User: The target is a sigma factor from Bacillales, possibly only one domain of it, with this sequence: MNIKLGLVARAKAGDSDAFQMLIHQEKANLYKMAFVYTRNEDDALEVFQETVYKALISISTLKDDQYVTTWLTRVLINTSVQHRGSGLSFRGLV
The binder is a nanobody, and its starting sequence is: QVQLVESGGGLVQPGRSLRLSCAASGYTLSKQLAAWYRQAPGKQRELVASIIGLDLELYADSVKGRFTISRDNGKNTVYLQMNSLKPEDTAVYYCNVGVREYWGQGTQVTVSS

Folding the sequences together gives this model.
Amino acid sequence: MNIKLGLVARAKAGDSDAFQMLIHQEKANLYKMAFVYTRNEDDALEVFQETVYKALISISTLKDDQYVTTWLTRVLINTSVQHRGSGLSFRGLV
Amino acid sequence: QVQLVESGGGLVQPGRSLRLSCAASGYTLSKQLAAWYRQAPGKQRELVASIIGLDLELYADSVKGRFTISRDNGKNTVYLQMNSLKPEDTAVYYCNVGVREYWGQGTQVTVSS
Repeated sequence: MNIKLGLVARAKAGDSDAFQMLIHQEKANLYKMAFVYTRNEDDALEVFQETVYKALISISTLKDDQYVTTWLTRVLINTSVQHRGSGLSFRGLV
Repeated sequence: QVQLVESGGGLVQPGRSLRLSCAASGYTLSKQLAAWYRQAPGKQRELVASIIGLDLELYADSVKGRFTISRDNGKNTVYLQMNSLKPEDTAVYYCNVGVREYWGQGTQVTVSS
């Protein structure tokens, strides 16, 4: 039995418990990656929050459930870059 | 039209508790992101706690174990229970829904002897 694929399918159907369980499995890696990109604990927390929210509203668009971890990672990276770019736009014209 | 109304701030002594409320209208909080941010004088606004989806909770390290975020979907309200308050918790606390999309006007929390 592939418990992770079952969680993805349930999360895509709007099952909030399944979504939460899926995110808990990915949390440590996602949080670590957010820190790598932001280099700041407060910014990493915000990036992680945004990643989880974006994933919540868009997981139904995931075409192949086997790639959920890669997909979450890509959402996080894009969010991290967007977050840094916003900060660079404000301060980063050095 | 989305409105967020924070309440429950005030002046308290260190070690005491406060409960902040954020009542939403024009926006349904169920299964959404709701968060508390704070801004102390001379500092940038920082994320304190979030509740995402059904009950996924996130906390800044500085408040873990002391603060608890919760949501009452029947009242369309999000709460921040703040225990063991410290002077460094002094700030204006803002309710946020969405990813920094809608904000309340803020409620002042002052922790002082």
Where does the binder sit?

Model: Mostly against the target's helices. The target offers a greasy patch (Leu45, Phe48, Val52, Tyr53, Ile23) mixed with polar Gln20 and Gln49 and ringed by acids (Asp17, Glu41, Asp42, Glu46, Glu50), with a loop around Leu93 nearby. In the starting model, the binder's Leu33 in CDR1 and Ile52, Leu56 and Leu58 in CDR2 cover the greasy part, while Arg100 in CDR3 forms salt bridges with the target's Glu46 and Glu50. Residues are numbered sequentially along each chain, not by an antibody scheme.

User: How far can the effects be trusted?

Model: They are predictions, not measurements: the structures are modelled, and each effect rests on an interface score from a structure prediction model. Whether any of these sequences really binds is unknown.

User: Start with CDR3. What happens with V99L and R100H together?

Model: The variant outperforms the starting sequence in silico, so both substitutions carry forward into the parent sequence. Val99 touches the target's Glu50 and Tyr53; Leu99 also reaches Gln49. His100 gives up both salt bridges but keeps a hydrogen bond to the target's Glu46 and lies against Phe90. One inference is that an aromatic ring suits Phe90 while still serving the acid, though the two changes are not separated.

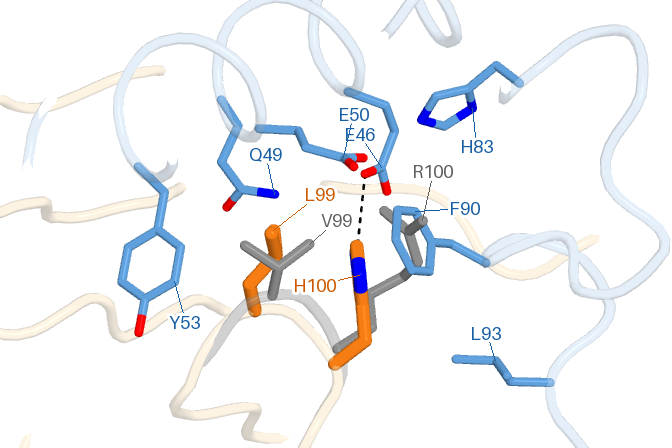
V99L and R100H near the target's Glu46, Gln49, Glu50, Tyr53 and Phe90, with the old side chains gray, the new ones orange and the target's residues blue. Only one of the repeated predictions is pictured each time, with dashes for its possible hydrogen bonds; the description keeps to bonds found in a majority of the models.

User: Next, L56H and L58F in CDR2, with L99F in CDR3?

Model: This variant is predicted to destabilize the complex strongly, and the parent sequence stands. Before the change, Leu56 meets the target's Ile23 and Val52 and makes a backbone hydrogen bond to Gln20, Leu58 covers Phe48 and Gln49, and Leu99 touches Gln49, Glu50 and Tyr53. The new pose is too uncertain to read contacts from. Polar His56 may fit poorly beside Ile23 and Val52, but any of the three could be responsible.

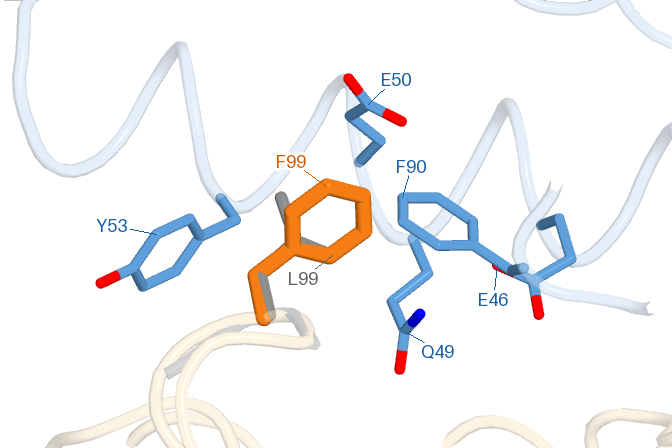
L99F laid onto the parent sequence's pose, near the target's Gln49, Glu50 and Tyr53.

User: And S50L and D55P in CDR2, again with L99F?

Model: Binding is predicted to weaken greatly, so nothing is carried forward. Ser50 hydrogen-bonds to the target's Gln49, and Asp55 makes a backbone hydrogen bond to Gln20. Leu50 cannot make a side-chain hydrogen bond, which may matter. Again the model places the variant without confidence, so the replacements' contacts are unknown and the blame cannot be divided.

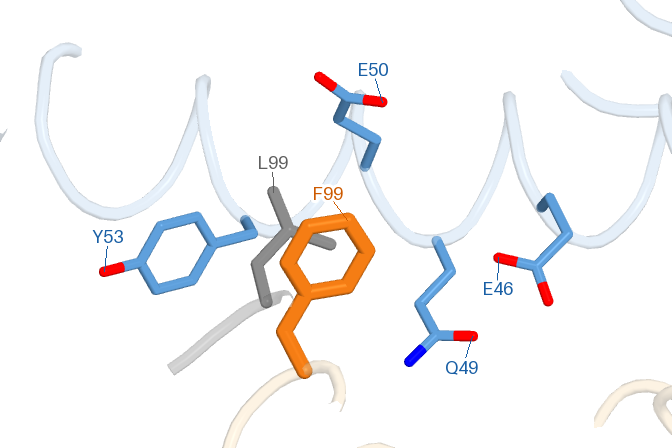
L99F near the target's Glu46, Gln49, Glu50 and Tyr53.

User: What about a smaller pair, L58I in CDR2 and L99S in CDR3?

Model: It underperforms the parent sequence, though without the collapse of the previous two. Ile58 keeps the target's Phe48 and Gln49 and adds Leu45. Ser99 gains a hydrogen bond to Glu50 but loses Gln49, keeping Tyr53. Elsewhere, the binder's Gln32 gains a hydrogen bond to Tyr53, and Ile52 loses its contact with Gln49. Small, polar Ser99 probably covers less greasy surface than Leu99, but the pair is not separated.

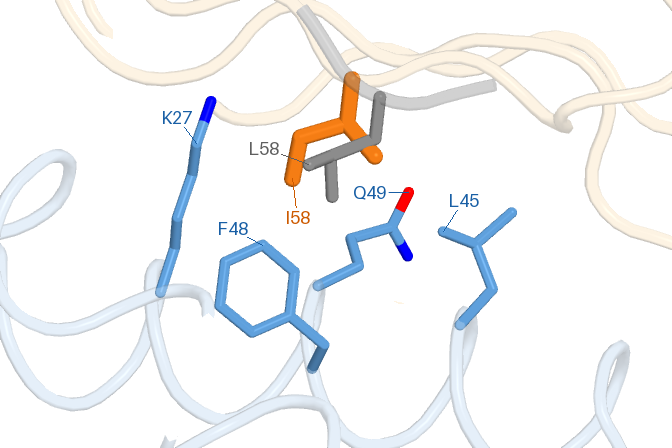
L58I near the target's Leu45, Phe48 and Gln49.

User: Then L54F and Y59E in CDR2, with L99A in CDR3?

Model: Strongly deleterious, by the prediction. Phe54 touches the target's Ser16 just as Leu54 does, and Glu59 keeps only the slight contact with Leu45 that Tyr59 has. The clearer difference is at Ala99, which holds Tyr53 but loses Gln49 and Glu50, probably because its side chain is so short. A new hydrogen bond from the binder's Gln32 to Tyr53 does not make up for the change. The parent sequence is kept.

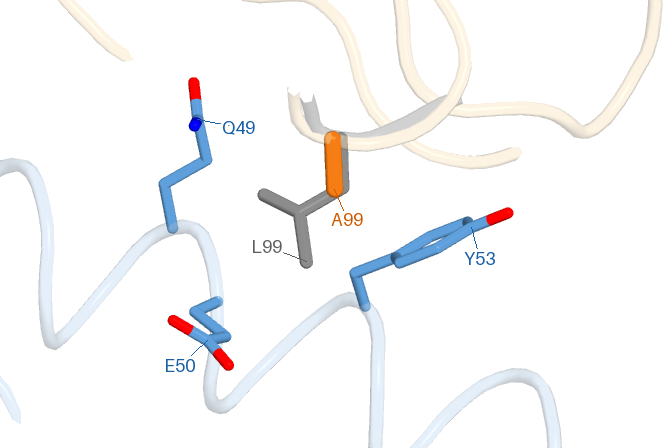
L99A near the target's Gln49, Glu50 and Tyr53.

User: Does L33F in CDR1 fare differently, alongside D55G and Y59F in CDR2?

Model: No, this variant is expected to reduce affinity sharply. Phe33 still covers the target's Gln49 and Tyr53, and Phe59 keeps the minor contact with Leu45. Gly55, however, loses the backbone hydrogen bond to Gln20, and Leu99 no longer meets Gln49. The binder's Arg45 picks up Leu93. The lost hydrogen bond may contribute, but these modest shifts do not fully explain so large a drop.

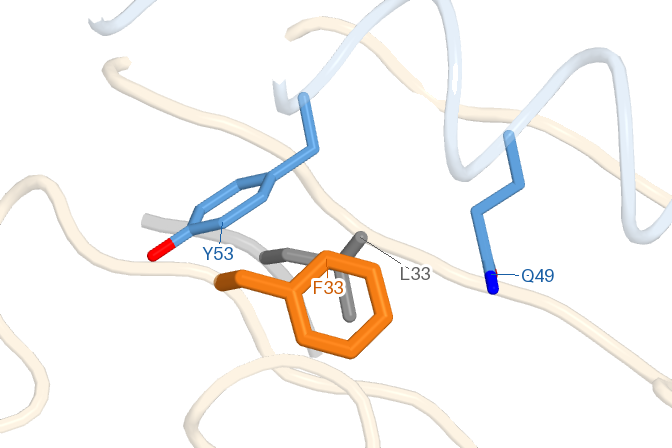
L33F near the target's Gln49 and Tyr53.

User: Y59N in CDR2 and G98P in CDR3 involve residues with few contacts. Are they tolerated?

Model: They are predicted to weaken binding severely, and the parent sequence is unchanged. Tyr59 only grazes the target's Leu45, and Gly98 only grazes Tyr53, so lost contacts hardly account for the result. The variant's pose is also unreliable. Proline is rigid where glycine is flexible, so G98P may disturb the CDR3 loop, but that is an inference and Y59N is not ruled out.

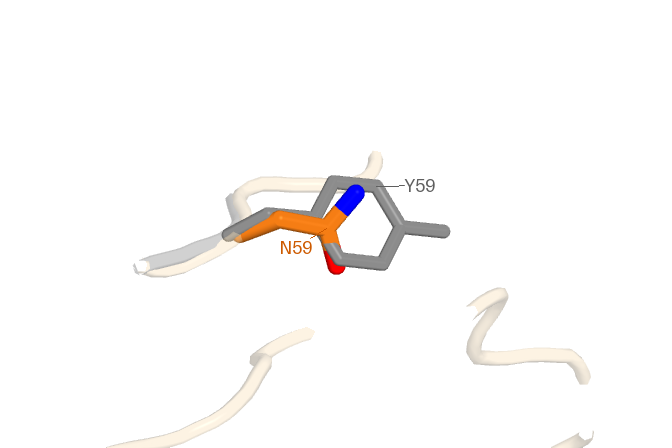
Y59N laid onto the parent sequence's pose, with no target residue close enough to be drawn.

User: Back to the middle of CDR2: L54R with L56I?

Model: This pair is predicted to strengthen binding, and both substitutions join the parent sequence. Leu54 touches only the target's Ser16; Arg54 keeps that contact, forms a salt bridge with Asp17 and hydrogen-bonds to Gln20. Ile56 gives up the backbone hydrogen bond to Gln20 and the contact with Val52, but meets Phe19, Gln20 and Ile23. Positive Arg54 facing negative Asp17 is a plausible source of the gain, although Ile56 may share in it.

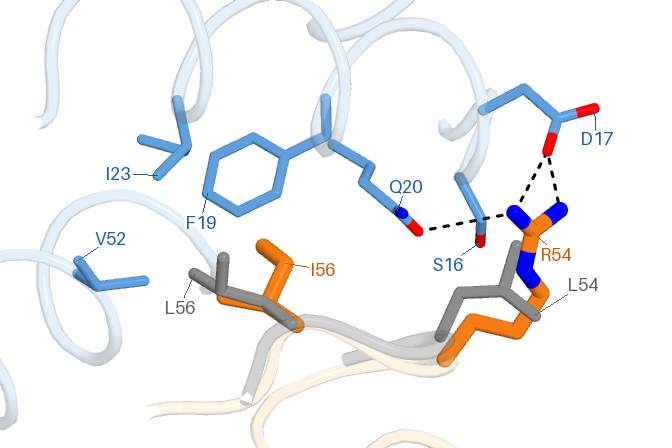
L54R and L56I near the target's Ser16, Asp17, Phe19, Gln20, Ile23 and Val52.

User: From that updated sequence, what do S50A and I52V do?

Model: Together they are predicted to be highly deleterious, so Ser50 and Ile52 stay. Ser50 hydrogen-bonds to the target's Gln49, while Ile52 covers Gln49, Val52 and Tyr53. Ala50 cannot make that side-chain hydrogen bond, and Val52 is a little smaller than Ile52, so either could cost something. The variant's pose is not dependable enough to tell which matters.

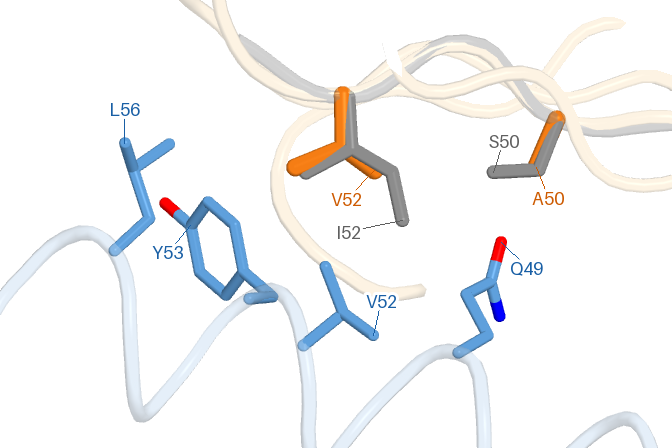
S50A and I52V laid onto the parent sequence's pose, near the target's Gln49, Val52, Tyr53 and Leu56.

User: If Ile52 is made larger instead, with I52Y and D55L?

Model: The variant falls far behind the parent sequence in silico. Tyr52 leaves the target's Gln49, Val52 and Tyr53 for Phe19, Gln20 and Leu56. Leu55 makes a backbone hydrogen bond to Gln20 and touches Met21, while Arg54 loses its contact with Ser16. New contacts appear too, including Arg45 with Val94 and a backbone hydrogen bond from Glu57 to Lys27. Bulky Tyr52 may not fit where Ile52 does, but the contacts alone do not settle it.

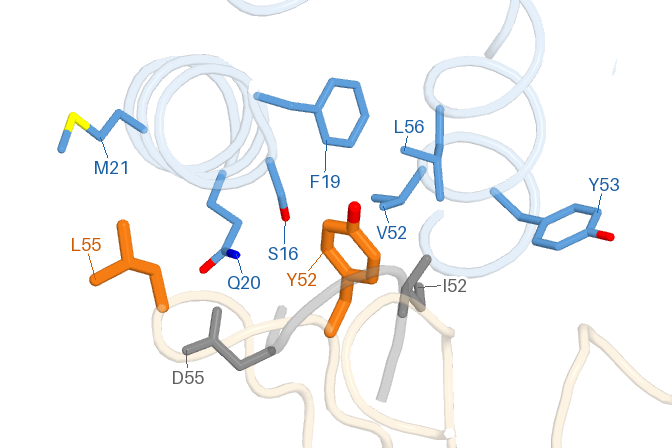
I52Y and D55L near the target's Phe19, Gln20, Met21, Val52, Tyr53 and Leu56.

User: What do K31R in CDR1, E57D in CDR2 and H100S in CDR3 do?

Model: They are predicted to destabilize the complex heavily, and none is kept. Arg31 and Asp57 replace residues that had only marginal contacts. His100 matters more: it hydrogen-bonds to the target's Glu46 and lies against Phe90, whereas Ser100 has no steady contact. The binder's Tyr37 also loses Glu46, and Gln44 loses Arg91. Ser100 is probably too small to replace the ring, though the other two changes remain possible contributors.

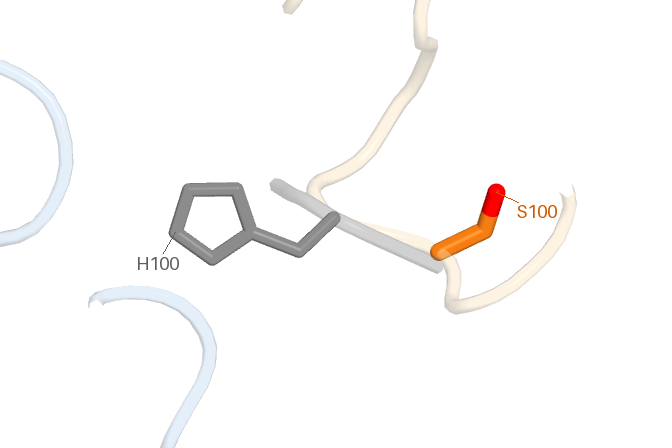
H100S, with the old binder laid onto the new pose and no target residue close enough to be drawn.

User: R54S and Y59V in CDR2, plus L99Y in CDR3?

Model: A large loss in expected affinity, so the parent sequence holds. Tyr99 looks good by itself, keeping the target's Gln49, Glu50 and Tyr53 and adding a hydrogen bond to Glu50. Ser54 hydrogen-bonds to Ser16 but, being uncharged, cannot form the salt bridge with Asp17. Val59 still just grazes Leu45. Asp55 also loses Gln20, and His100 loses Phe90. The lost charge pairing is a likely factor, not an isolated one.

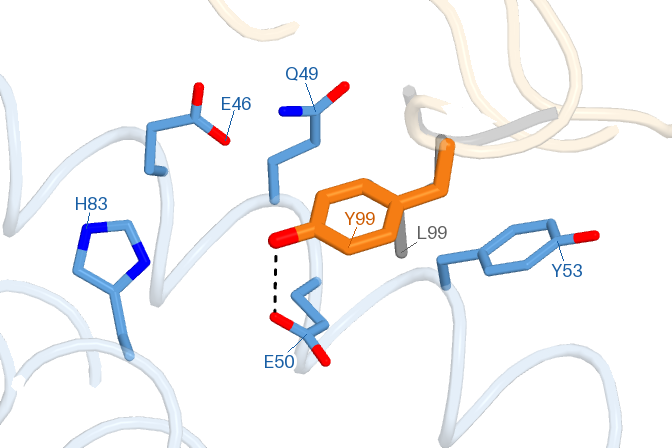
L99Y near the target's Glu46, Gln49, Glu50 and Tyr53.

User: Could arginine return at 100? Take H100R with I56V and E57F.

Model: This combination is predicted to be strongly deleterious. Arg100 regains salt bridges with the target's Glu46 and Glu50 and touches Phe90 and Leu93. In CDR2, though, Val56 retains only Phe19 of Ile56's contacts, Phe57 finds no steady contact, Arg54 loses Asp17 and Gln20, and Asp55 loses Gln20. Val56 is smaller than Ile56, which may explain part of this. The restored charges do not rescue the variant, and His100 stays.

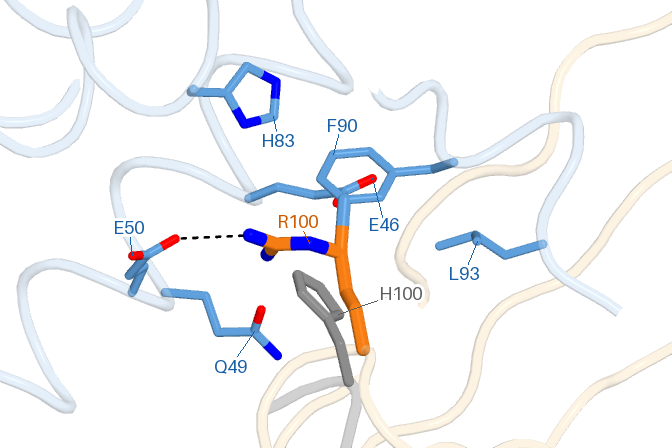
H100R near the target's Glu46, Glu50, Phe90 and Leu93.

User: What about a greasy residue there, H100V, with Y59V?

Model: It is predicted to destabilize the complex by a wide margin. The parent sequence's His100 hydrogen-bonds to the target's Glu46; a valine side chain cannot, which is a reasonable partial explanation. The modelled pose is not trustworthy, so the new contacts cannot be described, and Y59V may contribute as well. Both positions stay as they are.

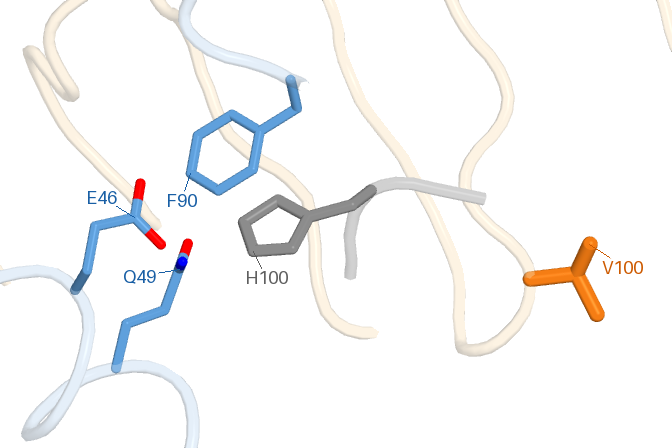
H100V laid onto the parent sequence's pose, near the target's Glu46, Gln49 and Phe90.

User: And S50N with D55E in CDR2, and L99F in CDR3?

Model: The variant underperforms severely in silico and is not adopted. In the parent sequence, Ser50 hydrogen-bonds to the target's Gln49, Asp55 to Gln20, and Leu99 covers Gln49, Glu50 and Tyr53. All three replacements are larger, so crowding is possible, but without a confident pose there are no contacts to support that or to single out one change.

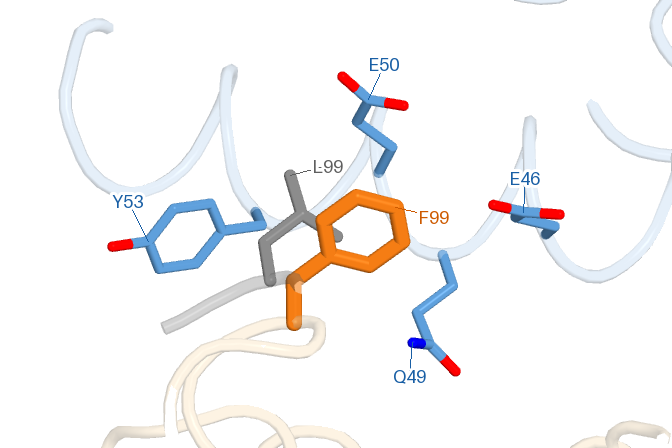
L99F near the target's Glu46, Gln49, Glu50 and Tyr53.

User: I52N with I56Y, both in CDR2?

Model: Binding is predicted to weaken drastically, so both isoleucines remain. Ile52 covers the target's Gln49, Val52 and Tyr53, and Ile56 covers Phe19, Gln20 and Ile23. Polar Asn52 is a poor match for the greasy side of that surface, which may be part of the reason. The variant's own contacts cannot be read reliably, and the effect of Tyr56 is not separated.

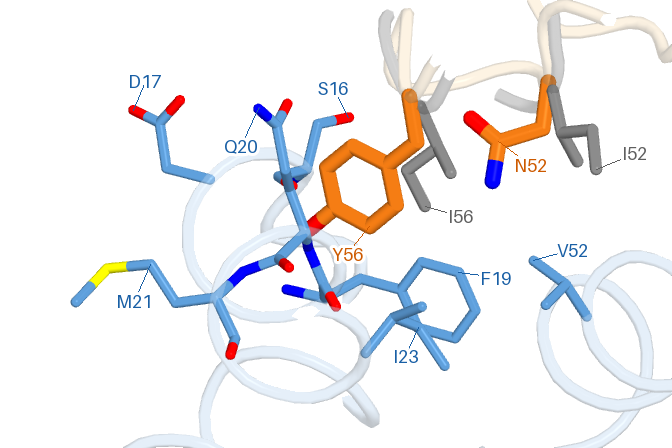
I52N and I56Y laid onto the parent sequence's pose, near the target's Phe19, Gln20, Ile23 and Val52.

User: L33Y in CDR1, with D55N and L58I in CDR2?

Model: This variant is expected to enhance affinity, and all three substitutions enter the parent sequence. Tyr33 keeps the target's Gln49 and Tyr53 and adds a hydrogen bond to Gln49. Asn55 hydrogen-bonds to both Asp17 and Gln20, and Ile58 adds Leu45 to Phe48 and Gln49. Some contacts go, including Leu99 with Gln49. Replacing a negative side chain with a neutral one near Asp17 probably helps, but the three effects are not separated.

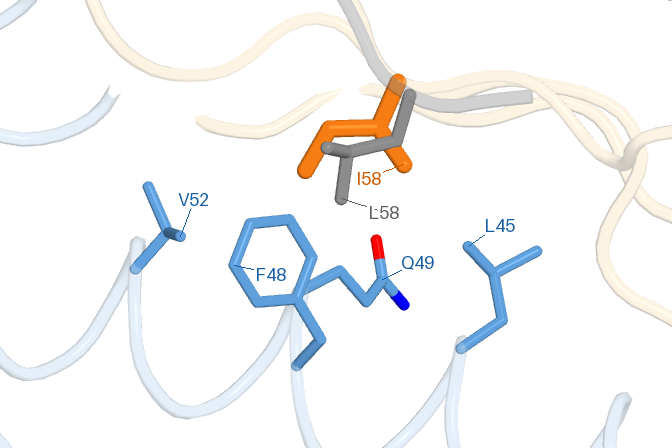
L58I near the target's Leu45, Phe48, Gln49 and Val52.

User: Starting from that sequence, N55T in CDR2 and L99H in CDR3?

Model: The pair is predicted to be deleterious, though not drastically so, and the parent sequence is retained. Thr55 keeps a hydrogen bond to the target's Gln20 but loses the one to Asp17 and the backbone hydrogen bond. His99 keeps Tyr53 and loses Glu50. Gln44 gains a hydrogen bond to Arg91, while Arg45 loses its backbone one. Losing Asn55's amide group may matter, but L99H is a second candidate.

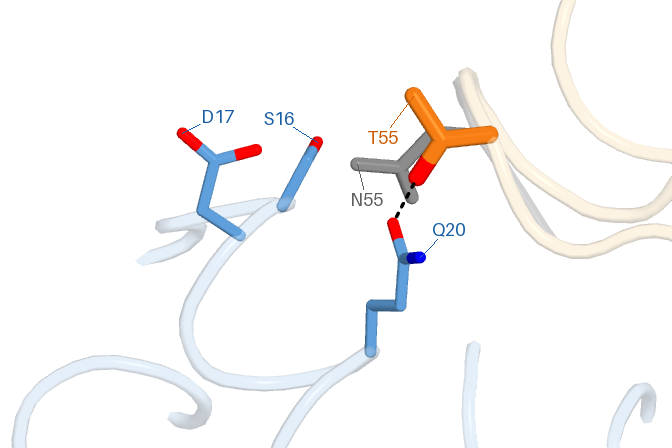
N55T near the target's Ser16, Asp17 and Gln20.

User: Which sequence comes out best overall?

Model: The parent sequence that already includes L33Y, D55N and L58I. It also carries V99L, R100H, L54R and L56I, is predicted to bind far better than the starting sequence, and has a confidently modelled interface. The best sequence is: QVQLVESGGGLVQPGRSLRLSCAASGYTLSKQYAAWYRQAPGKQRELVASIIGRNIEIYADSVKGRFTISRDNGKNTVYLQMNSLKPEDTAVYYCNVGLHEYWGQGTQVTVSS

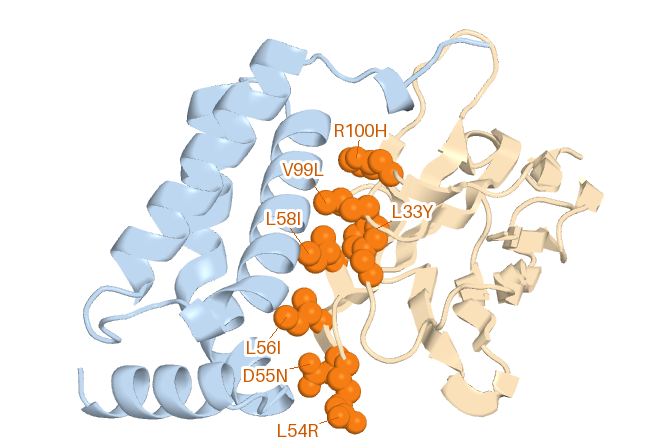
The whole complex, with the target pale blue, the binder pale orange and the side chains that differ from the start shown as orange spheres.

User: So what does this target want from a binder?

Model: The predictions favor a greasy core with polar groups placed around it. Ile52, Ile56 and Ile58 in CDR2 cover the target's Phe19, Ile23, Leu45, Phe48, Val52 and Tyr53. At 52, valine, tyrosine and asparagine all appear in poor variants; at 56, so do histidine, valine and tyrosine. Ile58 appears in one weaker and one stronger variant, so its own effect is unclear.

In CDR3, position 99 favors leucine: serine, alanine, histidine, phenylalanine and tyrosine all come with losses, always alongside other changes. Position 100 favors histidine, which can bond to Glu46 and lie against Phe90. More charge there is not clearly better, since arginine does not rescue its variant.

Around the core, Tyr33 can cover Tyr53 and bond to Gln49. Asn55 suits Asp17 and Gln20 better than the other residues tried. Arg54 arrives with a gain and a salt bridge to Asp17, but in the final model it only touches Ser16, so its charge may matter less than it first appears. In the framework, Tyr37, Leu47, Arg45 and Trp103 add support and are untested.

The predictions advise against altering Ser50 or Tyr59, or putting proline at 98, though none of these is tested alone. Adding negative charge near the target's many acids also looks unwise on general grounds. Single substitutions would be the clearest way to settle what these combinations leave open.